The target is a MarR family winged helix-turn-helix transcriptional regulator from Bacteroidales. The site approached by the binder, a nanobody, spans two helical segments and an adjoining loop, and mixes nonpolar side chains with polar and acidic ones.

Target sequence: MDNEMISKMGFMMEQALGSMTSLLAAGFKAQGIDLPHSQYAVLRLLYTCNEPLTQIKIAEILKKDASAIKRTVDILERKGLVERKALNGRTNCVICTDKAFALKDAVTATANETLQMIFCDFTNEELKDFANILNRISESKNG

Starting nanobody: DVQLQASGGGSVQAGGSLRLSCVASQNIFSRGFGGWYRQVPGSQRERVALIGFYRSNYAGSVEGRFTISRDNAKNSIYLQMNNLKPEDSAVYYCRALAEGKYWGQGTQVTVSS

This is the structural model for those sequences.
Amino acid sequence: MDNEMISKMGFMMEQALGSMTSLLAAGFKAQGIDLPHSQYAVLRLLYTCNEPLTQIKIAEILKKDASAIKRTVDILERKGLVERKALNGRTNCVICTDKAFALKDAVTATANETLQMIFCDFTNEELKDFANILNRISESKNG
Amino acid sequence: DVQLQASGGGSVQAGGSLRLSCVASQNIFSRGFGGWYRQVPGSQRERVALIGFYRSNYAGSVEGRFTISRDNAKNSIYLQMNNLKPEDSAVYYCRALAEGKYWGQGTQVTVSS
Repeated sequence: MDNEMISKMGFMMEQALGSMTSLLAAGFKAQGIDLPHSQYAVLRLLYTCNEPLTQIKIAEILKKDASAIKRTVDILERKGLVERKALNGRTNCVICTDKAFALKDAVTATANETLQMIFCDFTNEELKDFANILNRISESKNG
Repeated sequence: DVQLQASGGGSVQAGGSLRLSCVASQNIFSRGFGGWYRQVPGSQRERVALIGFYRSNYAGSVEGRFTISRDNAKNSIYLQMNNLKPEDSAVYYCRALAEGKYWGQGTQVTVSS
């Protein structure tokens, strides 16, 4: 593997992610749902997680800095989609409101349709290999 | 068990229009995606357009010229092809993606310069 090929892989991943996030946001907008990707990413995590999550934990899972997550949660709170509740004396968790749960089916269906349109022409083996590579990249750590 | 029947192909001059139709033997397009794909000899079958519940998606080469649509009452999808170019010449296949993946027979589109 030469250095030029490795450099292209980083750019290719950035472009693929940009395309995917743009299609997701456009899908929400077409359904009248104002949900830019950063906000969708937080809501998706909250919809799928069985336990309350702190902002720090959300930032860890999404691989984003804590201040970016705080700003996203502030926006979602102003939209009435999340609220902060005390987990203990000094730590708050972020939970979905009834308004967010009322949107869950539409948000999930729109996102699933968009992703199915992106991936429907790949074989199951291609998708399995791709998922494995993505997981290995995501679990990489610097010593 | 689900059968898809495509029709509407033919020969036209460049700049012309054709409308392809695909009729399903069951009410499948109301429960999933419809799609049109095309293939020239010696090449892989390529996506032209998809229609889902909330949006349609097009190949860049046909965007603005082709329109996919669905009529659930007739168990049908359509492809309106405008401003046709010689490079649009291919066998066109309809597809359904629902509880299974189904292909129609091809219909030939030939565009003369």

Numbering is sequential along each chain and follows no antibody scheme. At the start, the binder's CDR2 lies near target L23, E113 and M117, while its framework and CDR3 meet target C120 and D121. Every structure and outcome here expresses how a structure prediction model sees the interface, and none comes from an experiment.

## Step 1: Positions 28, 55 and 97

Swapping binder I to V at position 28, R to N at 55 and L to N at 97 improves predicted binding. In CDR2, N55 keeps the arginine's hydrogen bonds to target L23 and E113, trades packing on target M117 for L23, and adds a hydrogen bond to target T114. Binder position 28 stays off the interface, and N97 only grazes target C120, against which leucine rested. Binder F33 shifts one contact from target E113 to C120. A compact amide may fit well between the helices, although its contribution is not isolated. All three swaps enter the baseline, the best design so far.

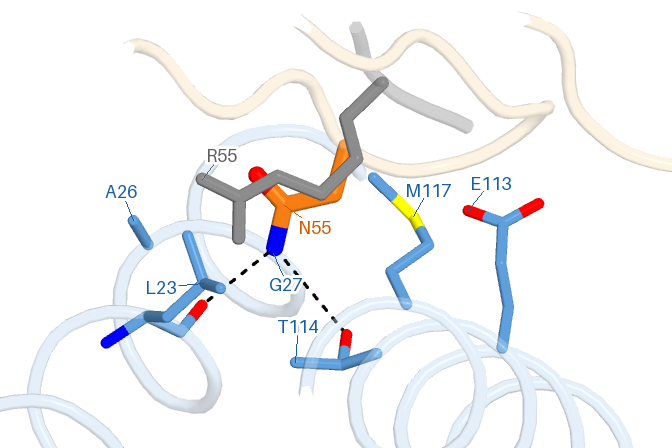
Binder R to N at position 55, with the old side chain gray, the new one orange, and target residues including L23, E113 and T114 blue. Here and below, any dashes link polar atoms that lie close in one sampled model; the description keeps to bonds found in a majority of the models.

## Step 2: Positions 33 and 54

With F to Y at position 33 and Y to K at 54, predicted affinity decreases sharply. In the baseline, binder F33 lies against target Q116, M117 and C120, and binder Y54 against target Q31, A109, T110 and E113. The variant cannot be placed reliably, so crowding by the added hydroxyl and loss of aromatic packing remain conjectures.

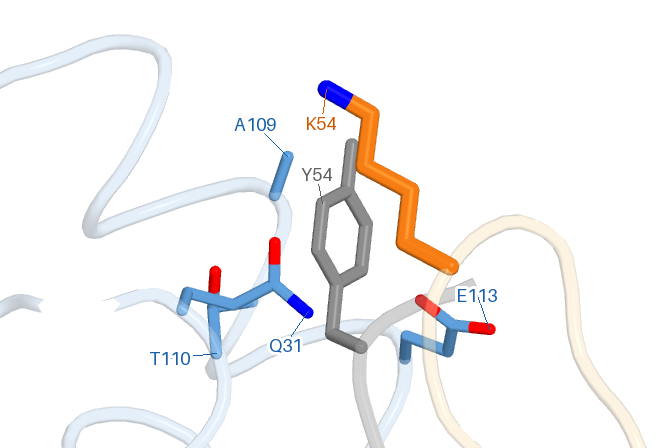
Binder Y to K at position 54, with target Q31, A109, T110 and E113.

## Step 3: Position 56

S to I at position 56 gives a better predicted binder, which becomes the baseline. This CDR2 serine brushes target L23 and M117, whereas isoleucine brushes only L23. These faint contacts do not explain the gain.

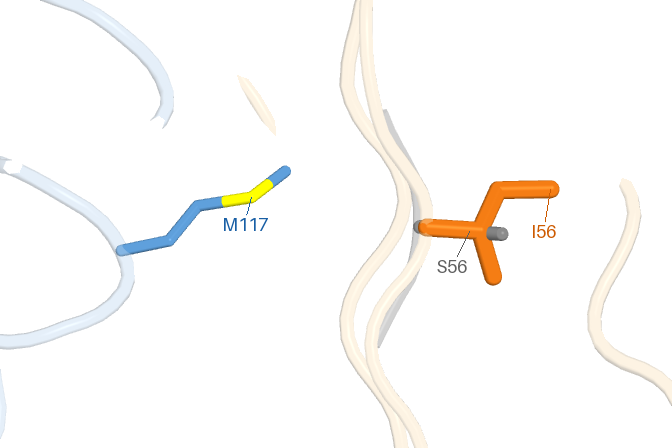
Binder S to I at position 56, with target M117.

## Step 4: Positions 33 and 95

F to S at position 33 together with R to V at 95 is strongly disfavored by the calculation. Neither new residue holds a contact with the target. The CDR1 ring's packing disappears, as do the CDR3 arginine's salt bridge to target D121 and its packing and hydrogen bond with target C120. Both losses plausibly matter, even though binder N55 gains contact with target M117.

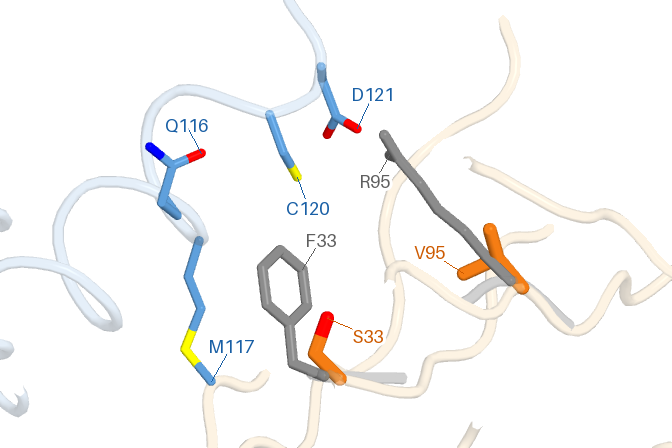
Binder F to S at position 33 and R to V at 95, with target Q116, M117, C120 and D121.

## Step 5: Positions 95 and 97

After R to L at position 95 and N to M at 97, predicted binding is reduced. Neither replacement engages the target steadily, and binder N55 and N57 lose their packing against target L23. Leucine has no charge to pair with target D121, which is a likely part of the cost.

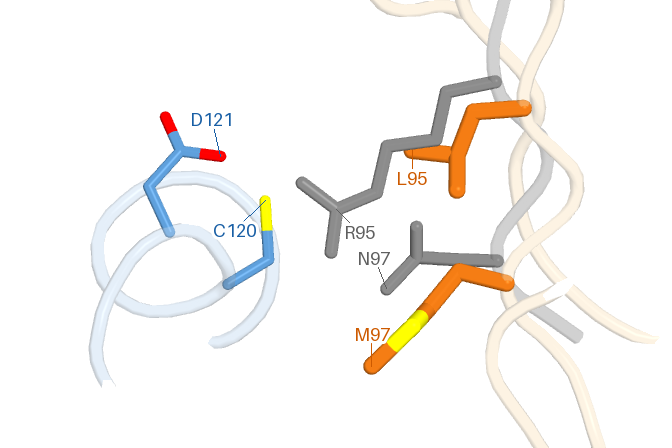
Binder R to L at position 95 and N to M at 97, with target C120 and D121.

## Step 6: Position 52

G to I at position 52 makes a far poorer predicted binder. The CDR2 glycine lightly touches target E113 and M117, and the variant has no dependable placement. There is probably too little room here for a branched side chain, or the loop may need glycine's backbone freedom.

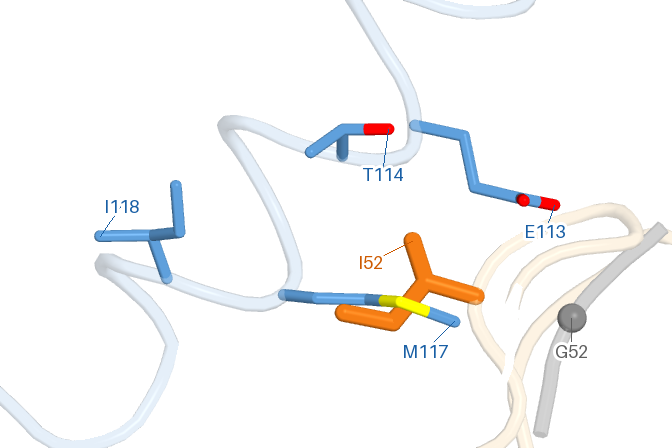
Binder G to I at position 52, overlaid on the baseline pose with target E113, T114, M117 and I118.

## Step 7: Positions 33, 51 and 54

Combining F to E at position 33, I to L at 51 and Y to P at 54 greatly reduces predicted binding. No trustworthy complex emerges. Binder I51 only skims target M117, so suspicion falls on the two lost rings: glutamate brings charge to a largely nonpolar patch, and proline restricts a backbone that hydrogen-bonds to target E113.

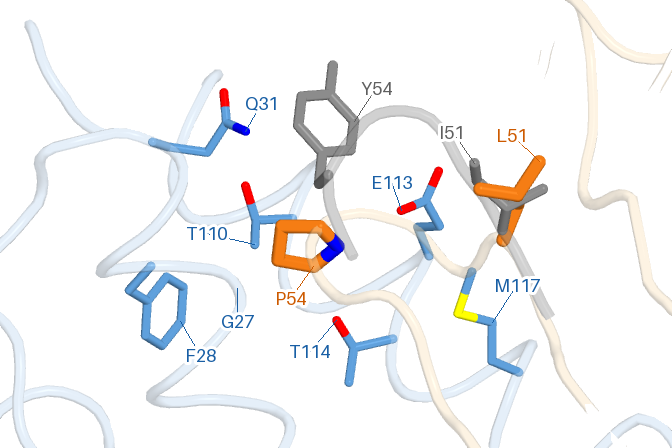
Binder Y to P at position 54 and I to L at 51, overlaid on the baseline pose with target Q31, E113 and M117.

## Step 8: Positions 54, 56 and 95

The swaps are Y to L at position 54, I to M at 56 and R to D at 95, and predicted affinity decreases steeply. The model finds no convincing arrangement. Aspartate could repel target D121, and leucine may cover less of the surface around target Q31 and T110 than tyrosine. Binder I56 makes little contact, but its replacement may also contribute.

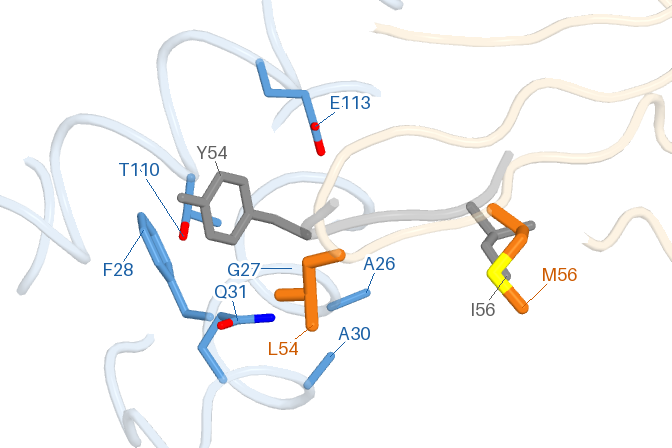
Binder Y to L at position 54 and I to M at 56, overlaid on the baseline pose with target A26, Q31, T110 and E113.

## Step 9: Position 50

L to A at position 50 is disfavored by the calculation. This CDR2 leucine rests against target M117, which alanine scarcely reaches. Binder R47 also loses its salt bridge to target D121, and binder N55 and N57 their packing against target L23. The leucine's nonpolar bulk therefore seems to help seat the wider interface.

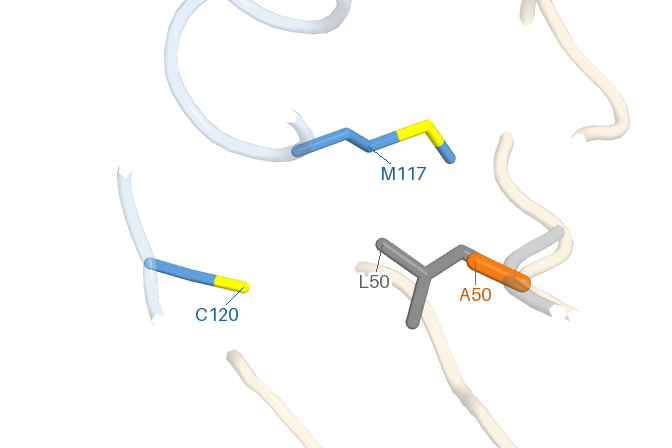
Binder L to A at position 50, with target M117 and C120.

## Step 10: Positions 50 and 101

L to D at position 50 with K to S at 101 yields a much poorer predicted binder. Aspartate still meets target M117, but burying a carboxylate against methionine is probably costly. Serine loses the lysine's faint contact with target C120. CDR2 also rearranges its contacts, gaining some with target Q31, E113 and M117 while binder N55 and N57 release target L23.

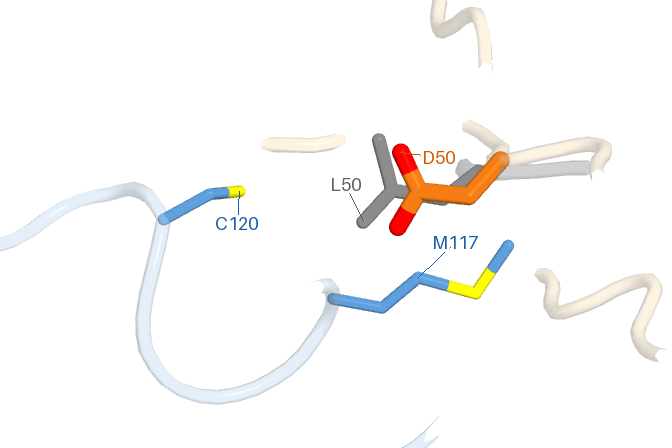
Binder L to D at position 50, with target M117 and C120.

## Step 11: Positions 53 and 57

With F to N at position 53 and N to D at 57, predicted affinity increases, and both swaps join the baseline. Binder N53 retains the backbone hydrogen bond to target E113, which needs no aromatic ring, and binder D57 still lies against target L23. Binder N55 gains packing with target M117. CDR2 may sit more snugly, but neither swap can be credited alone.

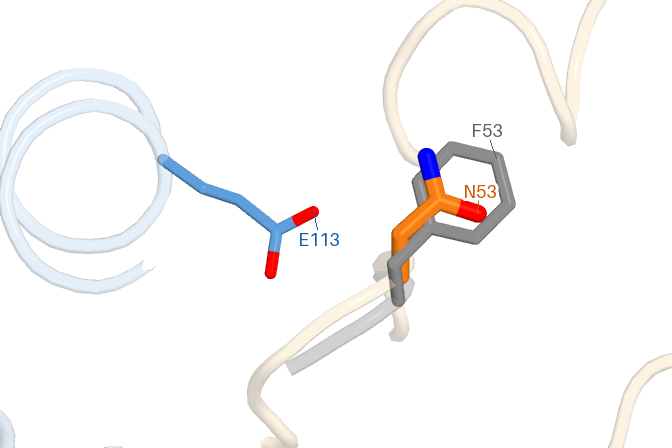
Binder F to N at position 53, with target E113.

## Step 12: Position 51

I to V at position 51 leaves predicted binding essentially unchanged. Both side chains merely graze target M117, so the missing carbon apparently matters little. The baseline keeps isoleucine.

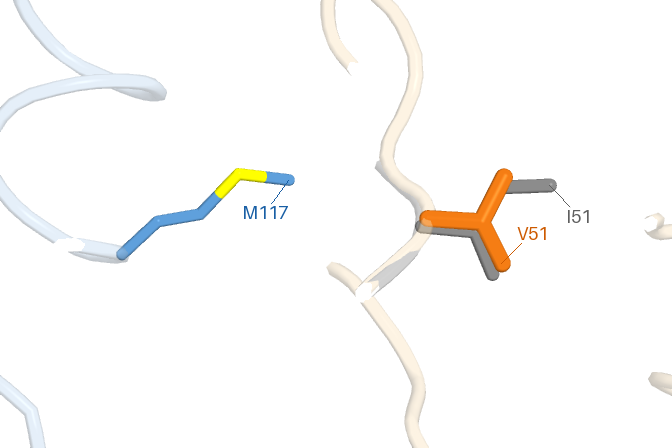
Binder I to V at position 51, with target M117.

## Step 13: Positions 55, 97 and 101

Swapping N to G at position 55, N to L at 97 and K to Q at 101 reduces predicted binding. Glycine keeps the backbone hydrogen bond to target E113 but gives up the asparagine's contacts with target L23, G27, T114 and M117. Glutamine lacks the hydrogen bond that binder K101 now makes to the target C120 backbone. Binder D57 and R95 lose packing too. Together these losses appear to outweigh any benefit from leucine's renewed contact with target C120.

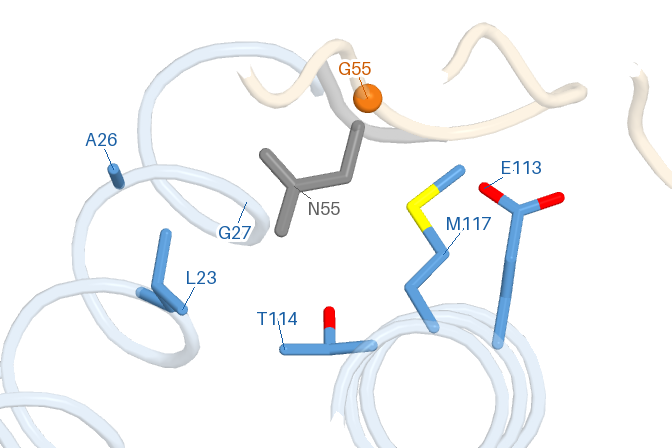
Binder N to G at position 55, with target L23, G27, E113, T114 and M117.

## Step 14: Positions 53, 95 and 101

N to H at position 53, R to V at 95 and K to W at 101 produce a poorer predicted binder. Histidine preserves the backbone bond to target E113. Tryptophan leans on target C120, but both CDR3 hydrogen bonds to that residue vanish, along with the arginine's salt bridge to target D121. Nonpolar packing seems an inadequate substitute here.

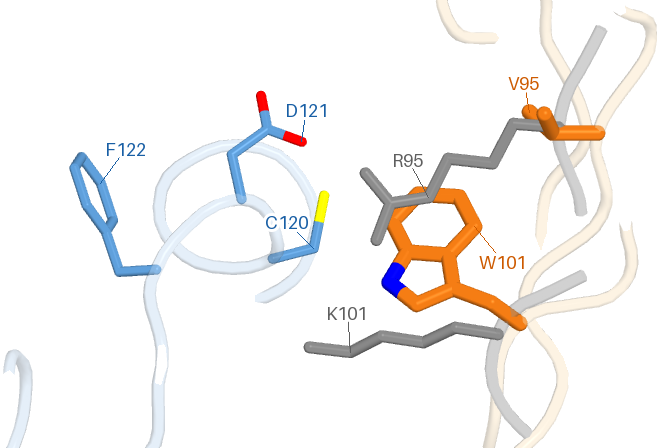
Binder K to W at position 101 and R to V at 95, with target C120, D121 and F122.

## Step 15: Positions 52 and 54

G to D at position 52 with Y to Q at 54 is heavily disfavored by the calculation. The variant's placement is too uncertain to assign contacts. Aspartate may crowd the glycine's position and repel target E113, while glutamine lacks the ring that spans both target helices.

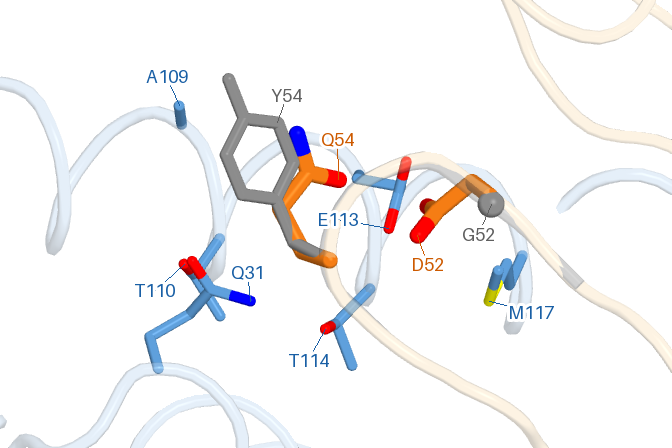
Binder Y to Q at position 54 and G to D at 52, overlaid on the baseline pose with target Q31, T110, E113 and M117.

## What the predictions favor

The best design overall comes from step 11 and is a far better predicted binder than the start, with a confidently modelled interface. It carries V28, N53, N55, I56, D57 and N97.

Final nanobody: DVQLQASGGGSVQAGGSLRLSCVASQNVFSRGFGGWYRQVPGSQRERVALIGNYNIDYAGSVEGRFTISRDNAKNSIYLQMNNLKPEDSAVYYCRANAEGKYWGQGTQVTVSS

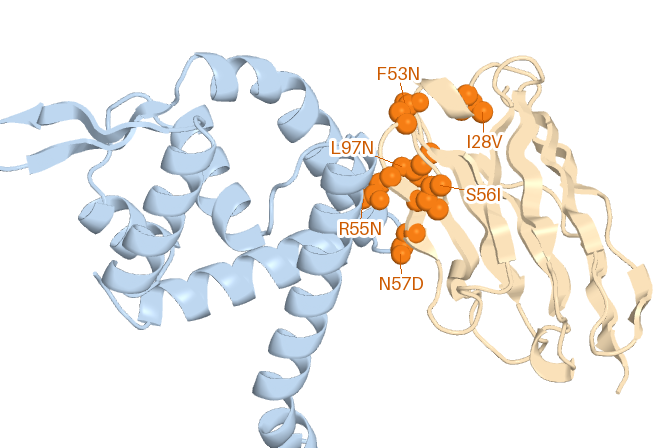
The final complex, with the target pale blue, the binder pale orange, and side chains that differ from the start as orange spheres.

Around target M117, the predictions favor nonpolar bulk from binder F33 and L50, with glycine kept at 52. Across the two helices, they favor an aromatic ring at binder position 54 and a small hydrogen-bonding amide at 55, while the backbone of positions 53 to 55 engages target E113. At target C120 and D121, they favor hydrogen-bond donors and positive charge, supplied by binder Y37, R47, R95 and K101.

Single swaps support binder L50, G52 and I56 directly. The other preferences are inferred from combined swaps or, for Y37 and R47, from contacts alone. On this computed evidence, a binder should avoid bulk at 52, a small or acidic residue at 50, replacement of F33 or Y54, and loss of the positive charge at 95.